Substitutions in a minibinder against a ribonuclease regulator domain

The target is a Regulator of ribonuclease activity B domain-containing protein from Micrococcaceae.

Target sequence: MTLETELGRLRRSLNDRAAMGEMLEAKREMEHFVSFTTLREATAACAHFERAGFSTDDSAGQDDEGRFPIRVYREQSMDAHSAEQSLRTVYDISGKHNGVYEDFGAVVVMPEGSRPPGFFSRLLGRETEDGENPWVQRSP

Starting binder sequence: SLTESEKMELEEEAVEDFAPIAKVLAPESRSKRVLRRMLEKQIDIVAKQYAKKGGDEDEVKRMLKEVKKQF

In silico complex, binder last:
């Protein structure tokens, strides 16, 4: 897939998140999923990702297709500028090591005051109070 | 404790609440593995919030694991 195809997917995802009311400026882990043909390429790519400021996870080992999947991630906001910059960087590094950019993901973070999910009130056996919304993440 | 009927109703409501979340977690469905990973992370956040309020974290994780199967 081309970089422009991946950026298009990301932009549509960010538009959908914004339409839902997500707090894109909130920090969370943005995760990128990449894969390599050989262990040597995957290992070199991990070192490169880490120099570029990302963490890497190679714990899946070799997958059913014989490839080496790597999860590349960092805590960041998901505004368009930050998310696109992150995707461009990971895509470019992946390509330098003959890798494939497969996918991305991040949890949803809703703003303070957003509507809590109804199932959570049922779990508690009462109405949710301010600060109890599980879609809203707060750092200690 | 909840009856089986109450558990089923709670699961149905949770599916409805998670549906918009799941839609954006894995856009344009390239990988069920990635969707399932992101749902699990989102579920862990819910379970930890429930535990902070004195709830049984493992019980809610089991319930929401059934919800995850709907996606």
């Amino acid at each position: 897939m081309t970089l422009e195809t991946e950026l298009g997917r990301l932009r549509r995802s960010l538009n959908d998140r914004a339409a839902m009311g997500e707090m894109l400026e909130a920090k969370r882990e943005m995760e990128h999923f990449v894969s390599f043909t050989t262990l040597r390429e995957a290992t070199a790519a991990c070192a490169h990702f880490e120099r570029a400021g990302f963490s890497t996870d190679d714990s899946a080992g070799q997958d059913d297709e014989g490839r080496f999947p790597i999860r590349v991630y960092r805590e960041q906001s998901m505004d368009a500028h930050s998310a696109e910059q992150s995707l461009r960087t990971v895509y470019d590094i992946s390509g330098k090591h003959n890798g494939v950019y497969e996918d991305f993901g991040a949890v949803v973070v809703m703003p303070e005051g957003s509507r809590p999910p109804g199932f959570f009130s049922r779990l508690l056996g009462r109405e949710t109070e301010d600060g109890e919304n599980p879609w809203v993440q707060r750092s200690p | 404790s909840l009856t089986e009927s109450e558990k089923m109703e709670l699961e149905e409501e949770a599916v409805e609440d998670f549906a918009p979340i799941a839609k954006v977690l894995a856009p344009e469905s390239r990988s069920k593995r990635v969707l399932r990973r992101m749902l699990e992370k989102q579920i862990d956040i819910v379970a930890k919030q429930y535990a902070k309020k004195g709830g049984d974290e493992d019980e809610v994780k089991r319930m929401l694991k059934e919800v995850k199967k709907q996606f």

Every complex described here is a computer model, and every binding outcome is predicted from those models rather than measured.

The first variant is Q42V, in the binder's second helix, where Gln42 lies against target Val108 and hydrogen-bonds to its backbone. Predicted binding is far weaker than for the starting design, which remains the baseline. Valine only grazes target Trp135, and the binder's Ile21 and Met38 lose contacts too. The likely lesson is that an exposed target backbone needs a polar partner, which a short hydrocarbon side chain cannot supply.

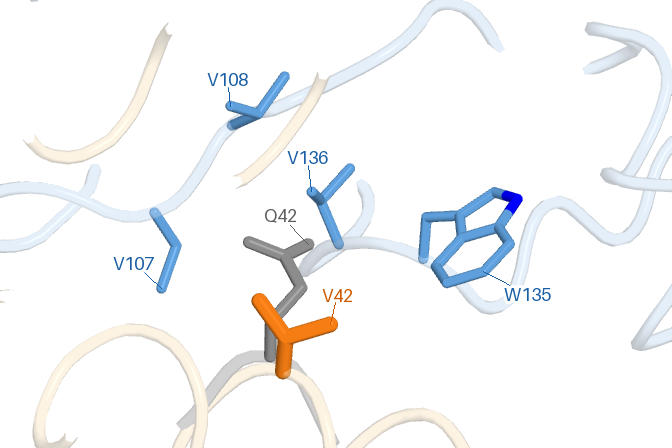
Q42V near target Val107, Val108 and Trp135, with the old side chain in gray, the new one in orange and target residues in blue. In every panel, a dashed line is a polar contact in that particular model; the text follows the consensus of the predictions, so the two can differ.

In the first helix, E9A removes a glutamate that forms a salt bridge and a backbone hydrogen bond with target Arg122. The variant ranks worse. Alanine finds no lasting partner, and the binder's Leu10 also lets go of Arg122, suggesting that the charge pair helps hold this end of the helix in place.

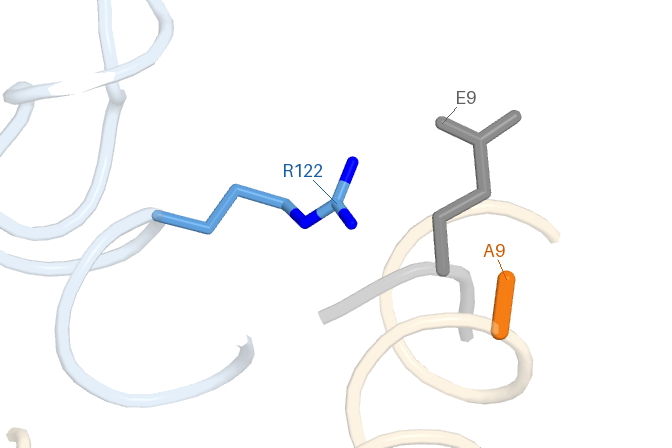
E9A beside target Arg122.

A14L enlarges a first-helix alanine that rests on target Phe119. The prediction is essentially unchanged, so the baseline stays. Leucine makes no persistent contact; instead the binder shifts, and its Glu6 and Glu9 meet Phe119. The added bulk seems to rearrange the packing without improving it.

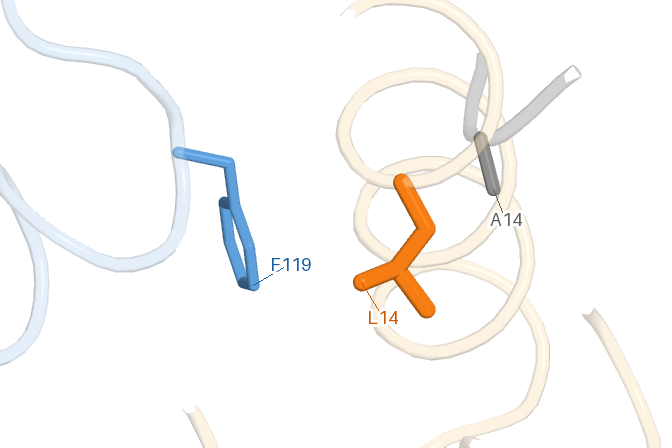
A14L beside target Phe119.

I21R/S31Y changes two binder sites: first-helix Ile21, which sits against target Val108 and Trp135, and loop residue Ser31, which brushes target Asp103. This variant comes out far behind in the prediction. No reliable binding arrangement emerges, so its contacts cannot be read. A charge in a hydrophobic patch or a ring crowding the loop could each be responsible.

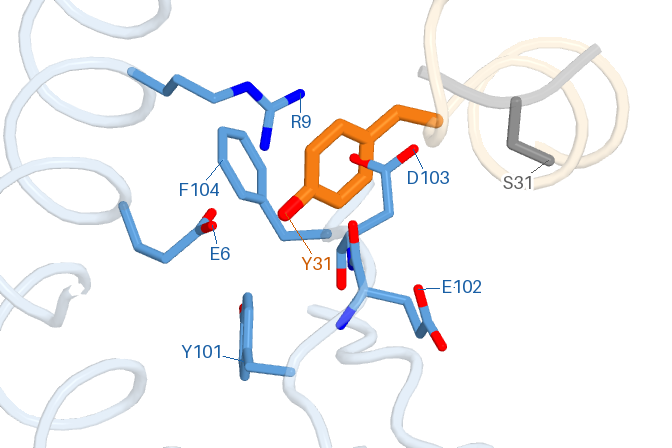
S31Y overlaid on the baseline pose, near target Glu102, Asp103 and Phe104.

Y50M replaces a second-helix tyrosine that touches target Leu123 and Leu124 and hydrogen-bonds to the Leu123 backbone. The substitution is expected to reduce affinity. Methionine keeps both leucine contacts and adds target Phe120, but it has no hydroxyl to make the hydrogen bond. The extra hydrophobic contact apparently does not make up for that.

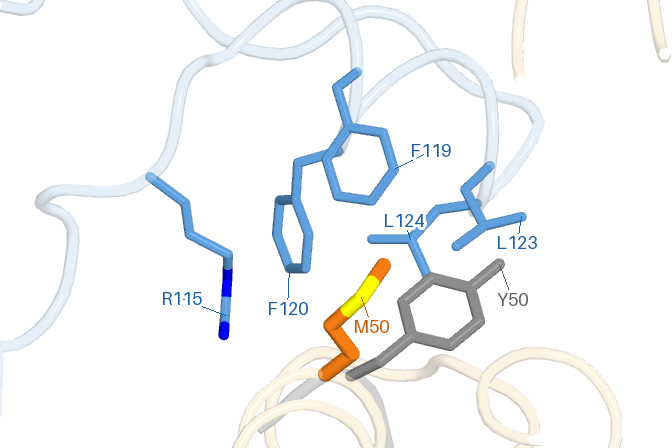
Y50M near target Phe120, Leu123 and Leu124, with the old binder overlaid on the new pose.

Next comes P20A/R30M. Binder Pro20, within the first helix, only just reaches target Met20. In the loop, binder Arg30 contacts target Met1, pairs with Glu6 and hydrogen-bonds to the Glu102 backbone, but also lies against the positively charged Arg9. The variant ranks better and becomes the baseline, so both substitutions carry forward.

Ala20 now rests on target Pro116, while Met30 lightly touches target Arg9 and the strand from Asp103 to Gly105. The binder repositions: its Glu13 and Asp17 engage target Arg115, its Ser31 gains a backbone hydrogen bond with Asp103, and its Glu9 leaves Arg122. Removing a proline may regularize the helix, and removing the arginine may relieve repulsion, but neither is tested alone.

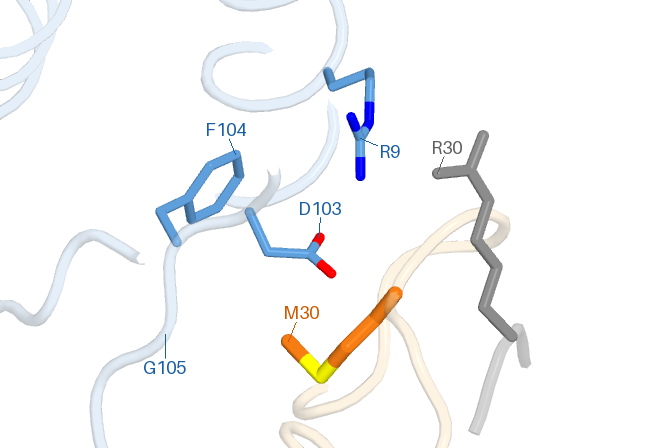
R30M near target Arg9, Asp103 and Phe104, with the old binder overlaid on the new pose.

V24K puts a positive charge in the first helix, where valine contacts target Asp16, Arg17 and Met20. Predicted binding stays about level, and the substitution is not kept. Lysine retains only the Met20 contact and forms no salt bridge with Asp16. As the pose shifts, binder Glu28 pairs with target Arg17, which may offset the lost packing.

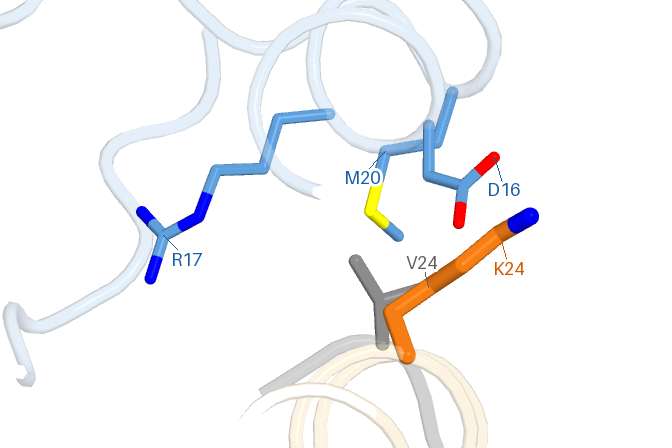
V24K beside target Asp16, Arg17 and Met20.

E13Y/V24Y places two aromatic rings on the first helix, replacing the glutamate against target Arg115 and the valine against target Asp16, Arg17 and Met20. The pair comes out behind in the prediction. Tyr13 reaches target Pro116, Pro117 and Phe119, and Tyr24 keeps Asp16 and Met20. Each site loses its arginine contact, which may matter more than the added surface, though their separate effects are unknown.

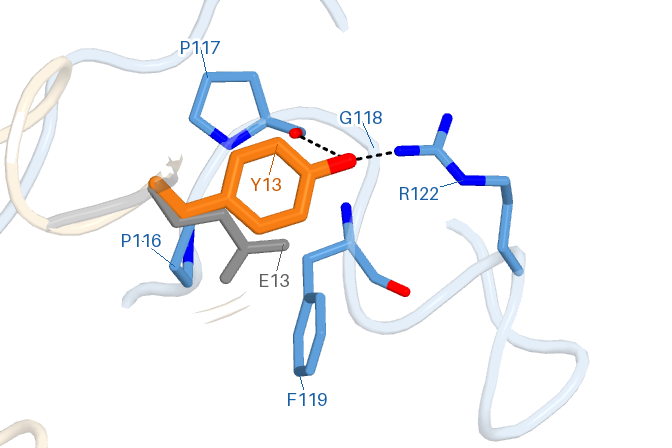
E13Y near target Pro116, Pro117 and Phe119, with the old binder overlaid on the new pose.

In the second helix, K41Y replaces a lysine that forms salt bridges with target Glu29 and Glu31 and leans on Val107. It ranks far worse, and the model no longer settles on a dependable pose. Lysine plausibly suits this site twice over, with a hydrocarbon stem for the valine and a charged tip for the two acids. Tyrosine is bulkier and leaves both acids uncompensated.

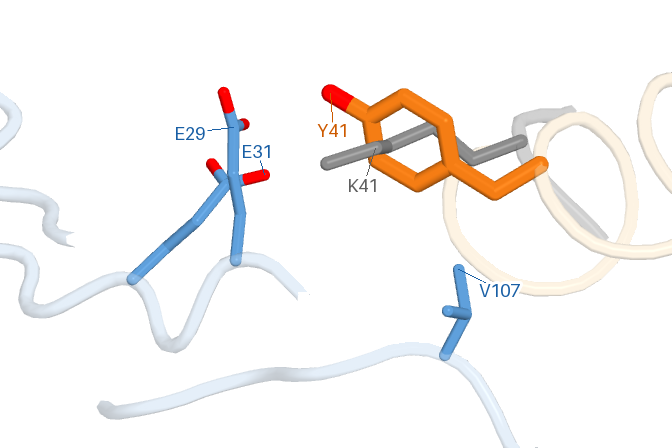
K41Y overlaid on the baseline pose, near target Glu29, Glu31 and Val107.

E9D/K53G shortens binder Glu9, which in this baseline pairs with target Arg126, and removes the side chain of second-helix Lys53, which now has no regular partner. Predicted binding is weaker. Neither new residue holds a contact with the target. Aspartate may be too short for the salt bridge, echoing its loss with alanine at position 9, but glycine could also loosen the second helix.

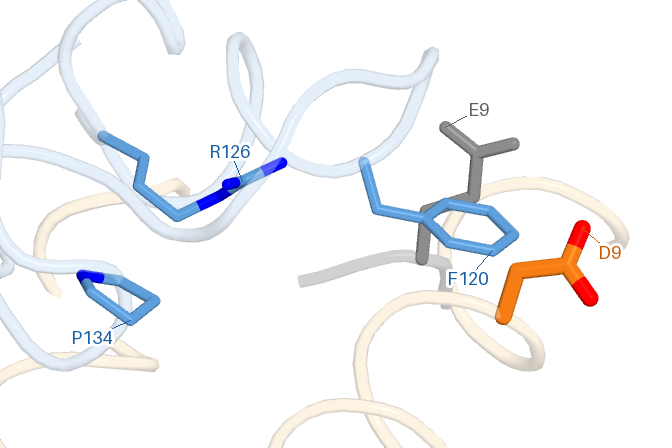
E9D near target Phe120, Arg126 and Pro134.

E6A trims a glutamate near the binder's amino terminus that has no consistent target contact. The variant ranks about level with the baseline and is set aside. Alanine is likewise out of contact, as expected for a helix-friendly substitution away from the interface.

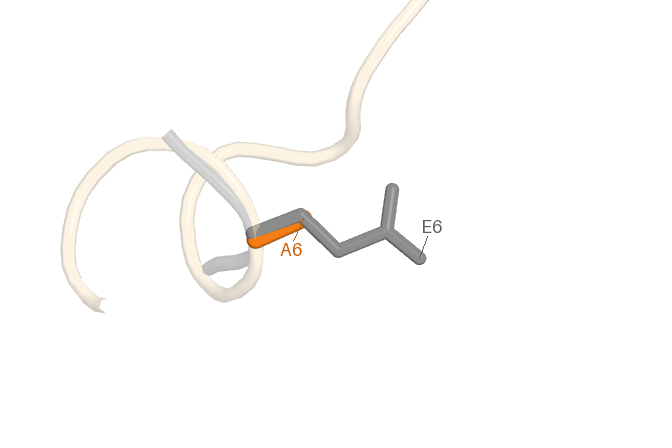
E6A with the old binder overlaid on the new pose and no target residue close enough to draw.

At the end of the first helix, E28I removes a salt bridge with target Arg12. No clear change in affinity is expected, and glutamate stays. Isoleucine settles against target Ser13 as the binder shifts. This charge pair appears replaceable, perhaps because it is exposed to water, where salt bridges often contribute little.

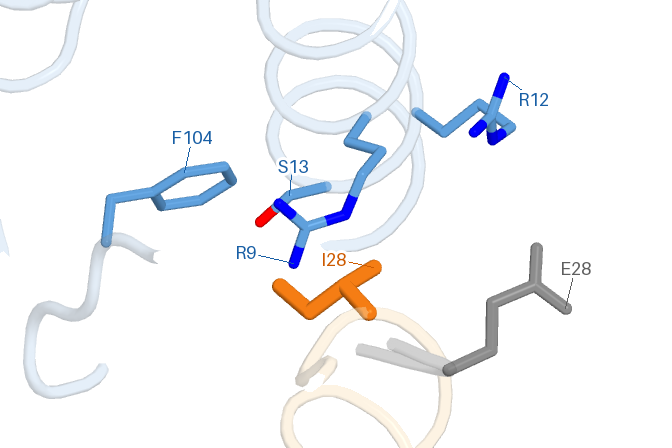
E28I near target Arg9, Arg12, Ser13 and Phe104.

E13S/I45Y alters both of these helices, at the glutamate against target Arg115 and at the second-helix isoleucine against target Val107. Together they are expected to reduce affinity sharply. Ser13 hydrogen-bonds to Arg115 and touches target Phe119, while Tyr45 lies on target Val109 instead of Val107. The shifted pose also brings binder Lys53 near the like charge of Arg115. The ring may fit poorly, but the loss of the acid at position 13 could contribute as well.

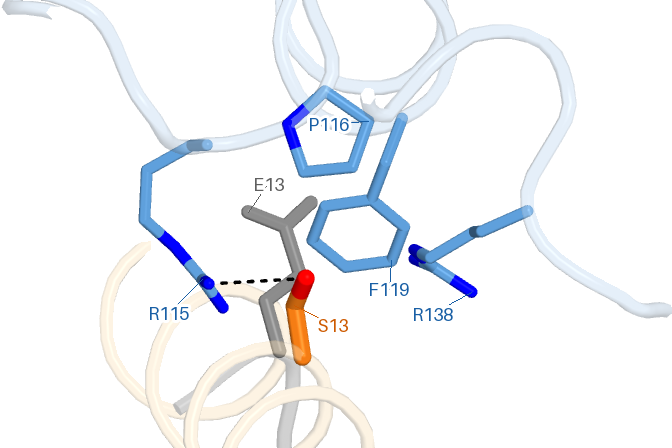
E13S near target Arg115, Pro116 and Phe119, with the old binder overlaid on the new pose.

I21Y/M38N changes binder Ile21, which touches target Val108, and second-helix Met38, which lies over target Gly105 and Ala106. The prediction puts it neither ahead nor behind, so the baseline holds. Tyr21 spreads across target Met20, Val108, Met110 and Pro116, whereas Asn38 only skims the strand and the adjoining loop. A gain at one site may cancel a loss at the other, or both may simply be tolerated.

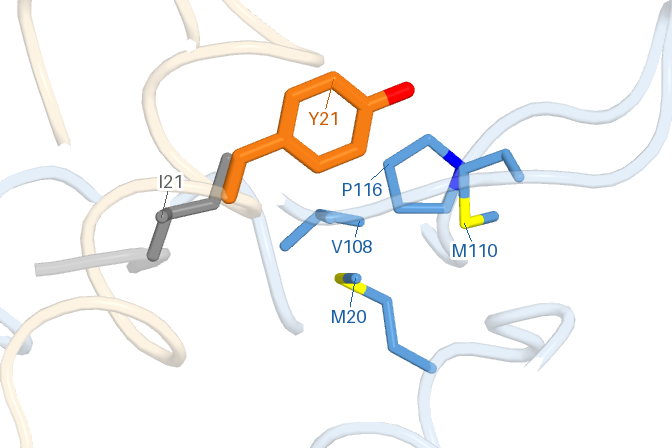
I21Y among target Met20, Val108, Met110 and Pro116.

E16F replaces a first-helix glutamate that touches target Phe120. Predicted binding is much the same, and the variant is not adopted. Phenylalanine contacts that same residue and recruits no others. Pairing two aromatic rings seems to bring no net benefit at this site.

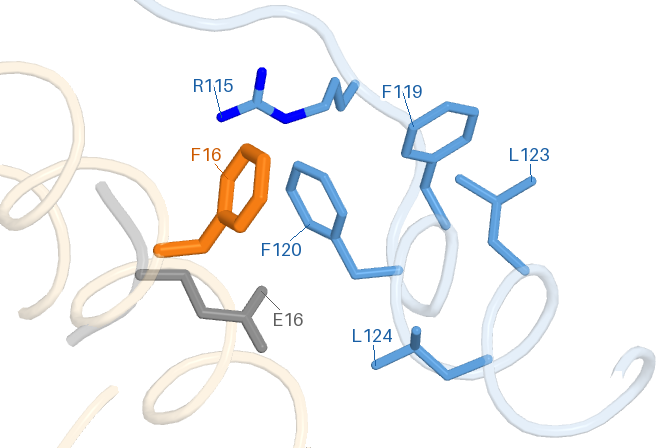
E16F near target Arg115, Phe119 and Phe120.

M38I returns to the binder methionine over target Gly105 and Ala106, this time as a single substitution. It comes out ahead in the prediction and joins P20A/R30M in the baseline. Isoleucine keeps both contacts and adds target Val107. A compact, branched side chain probably fits this shallow surface with less loss of flexibility than methionine. Binder Leu25 also moves to target Val108 and binder Glu28 pairs with target Arg17, but both changes appear with V24K too, so they are unlikely to explain the gain alone.

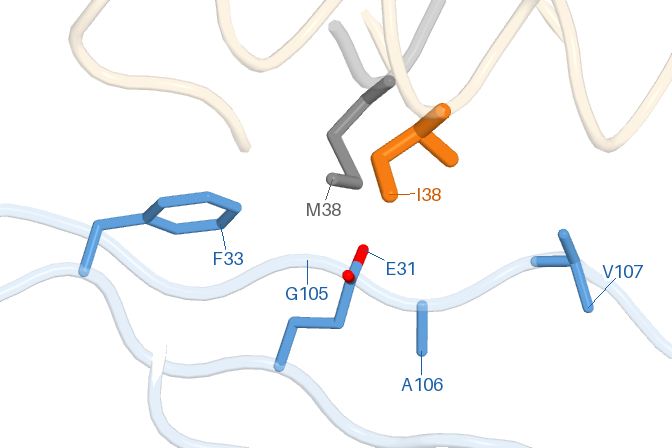
M38I near target Gly105, Ala106 and Val107.

D17M removes a first-helix aspartate that lies against target Arg115 and Pro116 and forms a salt bridge with the arginine. The variant ranks about even, leaving aspartate in the baseline. Methionine touches both residues without the charge pair, and binder Glu13 and Glu16 gain contact with Pro116. Packing along this target loop can apparently stand in for the salt bridge.

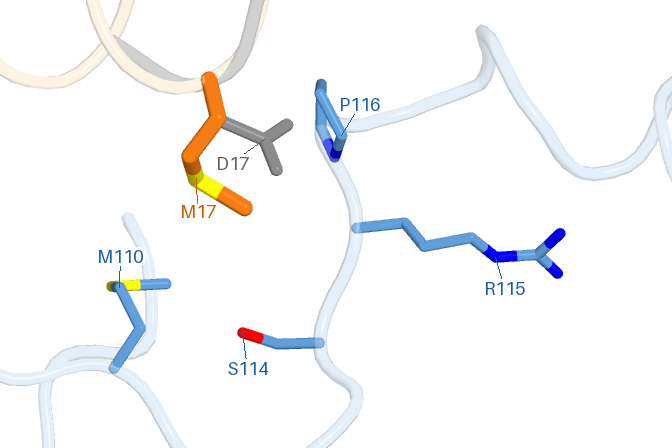
D17M beside target Arg115 and Pro116, with the old binder overlaid on the new pose.

I45L swaps the binder isoleucine on target Val107 for its isomer. Expected affinity hardly moves, and isoleucine is retained. Leucine keeps the Val107 contact, although binder Ile38 loses its own. Either aliphatic shape seems adequate at position 45, and the link between Ile38 and Val107 may not be the whole reason for that residue's advantage.

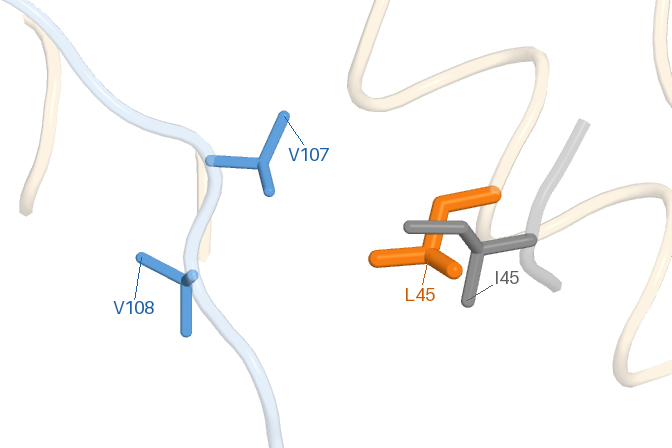
I45L beside target Val107 and Val108.

The best design overall is P20A/R30M/M38I. It ranks far better than the starting binder, and its interface is modeled with confidence.

Final binder sequence: SLTESEKMELEEEAVEDFAAIAKVLAPESMSKRVLRRILEKQIDIVAKQYAKKGGDEDEVKRMLKEVKKQF

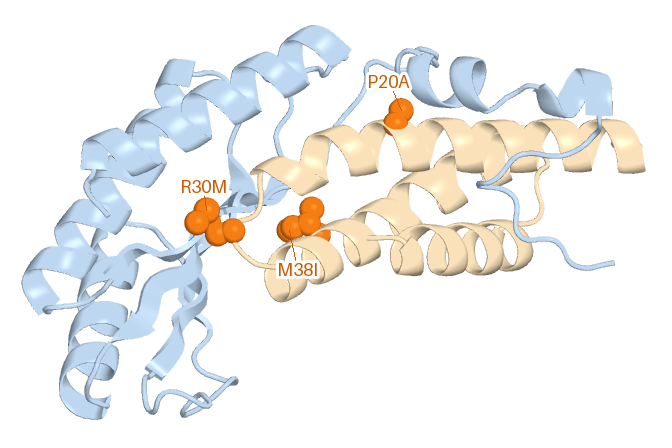
The final complex, with the target in pale blue, the binder in pale orange and side chains that differ from the start as orange spheres.

The predictions favor a binder whose second helix follows the target's strands and the stretch from Gly105 to Val108. The clearest preferences are Lys41, bridging target Glu29 and Glu31, and Gln42, hydrogen-bonding to the Val108 backbone. Around them, isoleucine is favored over methionine at binder position 38, and isoleucine or leucine serves at 45. Binder Val34 and Arg37 cover target Phe33, with Arg37 also pairing with Glu31, although neither is varied here.

On the first helix, binder Ile21 and Leu25 provide hydrophobic contact with target Val108, Val24 meets target Met20, and the acids at 13, 16 and 17 face target Arg115. Alanine at binder position 20 and methionine at 30 are favored as a pair, giving a small residue against target Pro116 and an uncharged one beside target Arg9. Binder positions 6, 14, 16, 17, 24 and 28 each tolerate the single substitution tried there.

The predictions argue against replacing Lys41 or Gln42 with uncharged ring or short hydrophobic side chains, respectively, and favor keeping binder Glu9 and Tyr50, even though neither is among the final model's contacts. Arginine at 21 and tyrosine at 24, 31 or 45 call for caution, with the caveat that each appears only alongside another substitution. Added bulk brings no predicted gain in these variants; what the models reward is preserved polar anchors with compact hydrophobic packing beside them.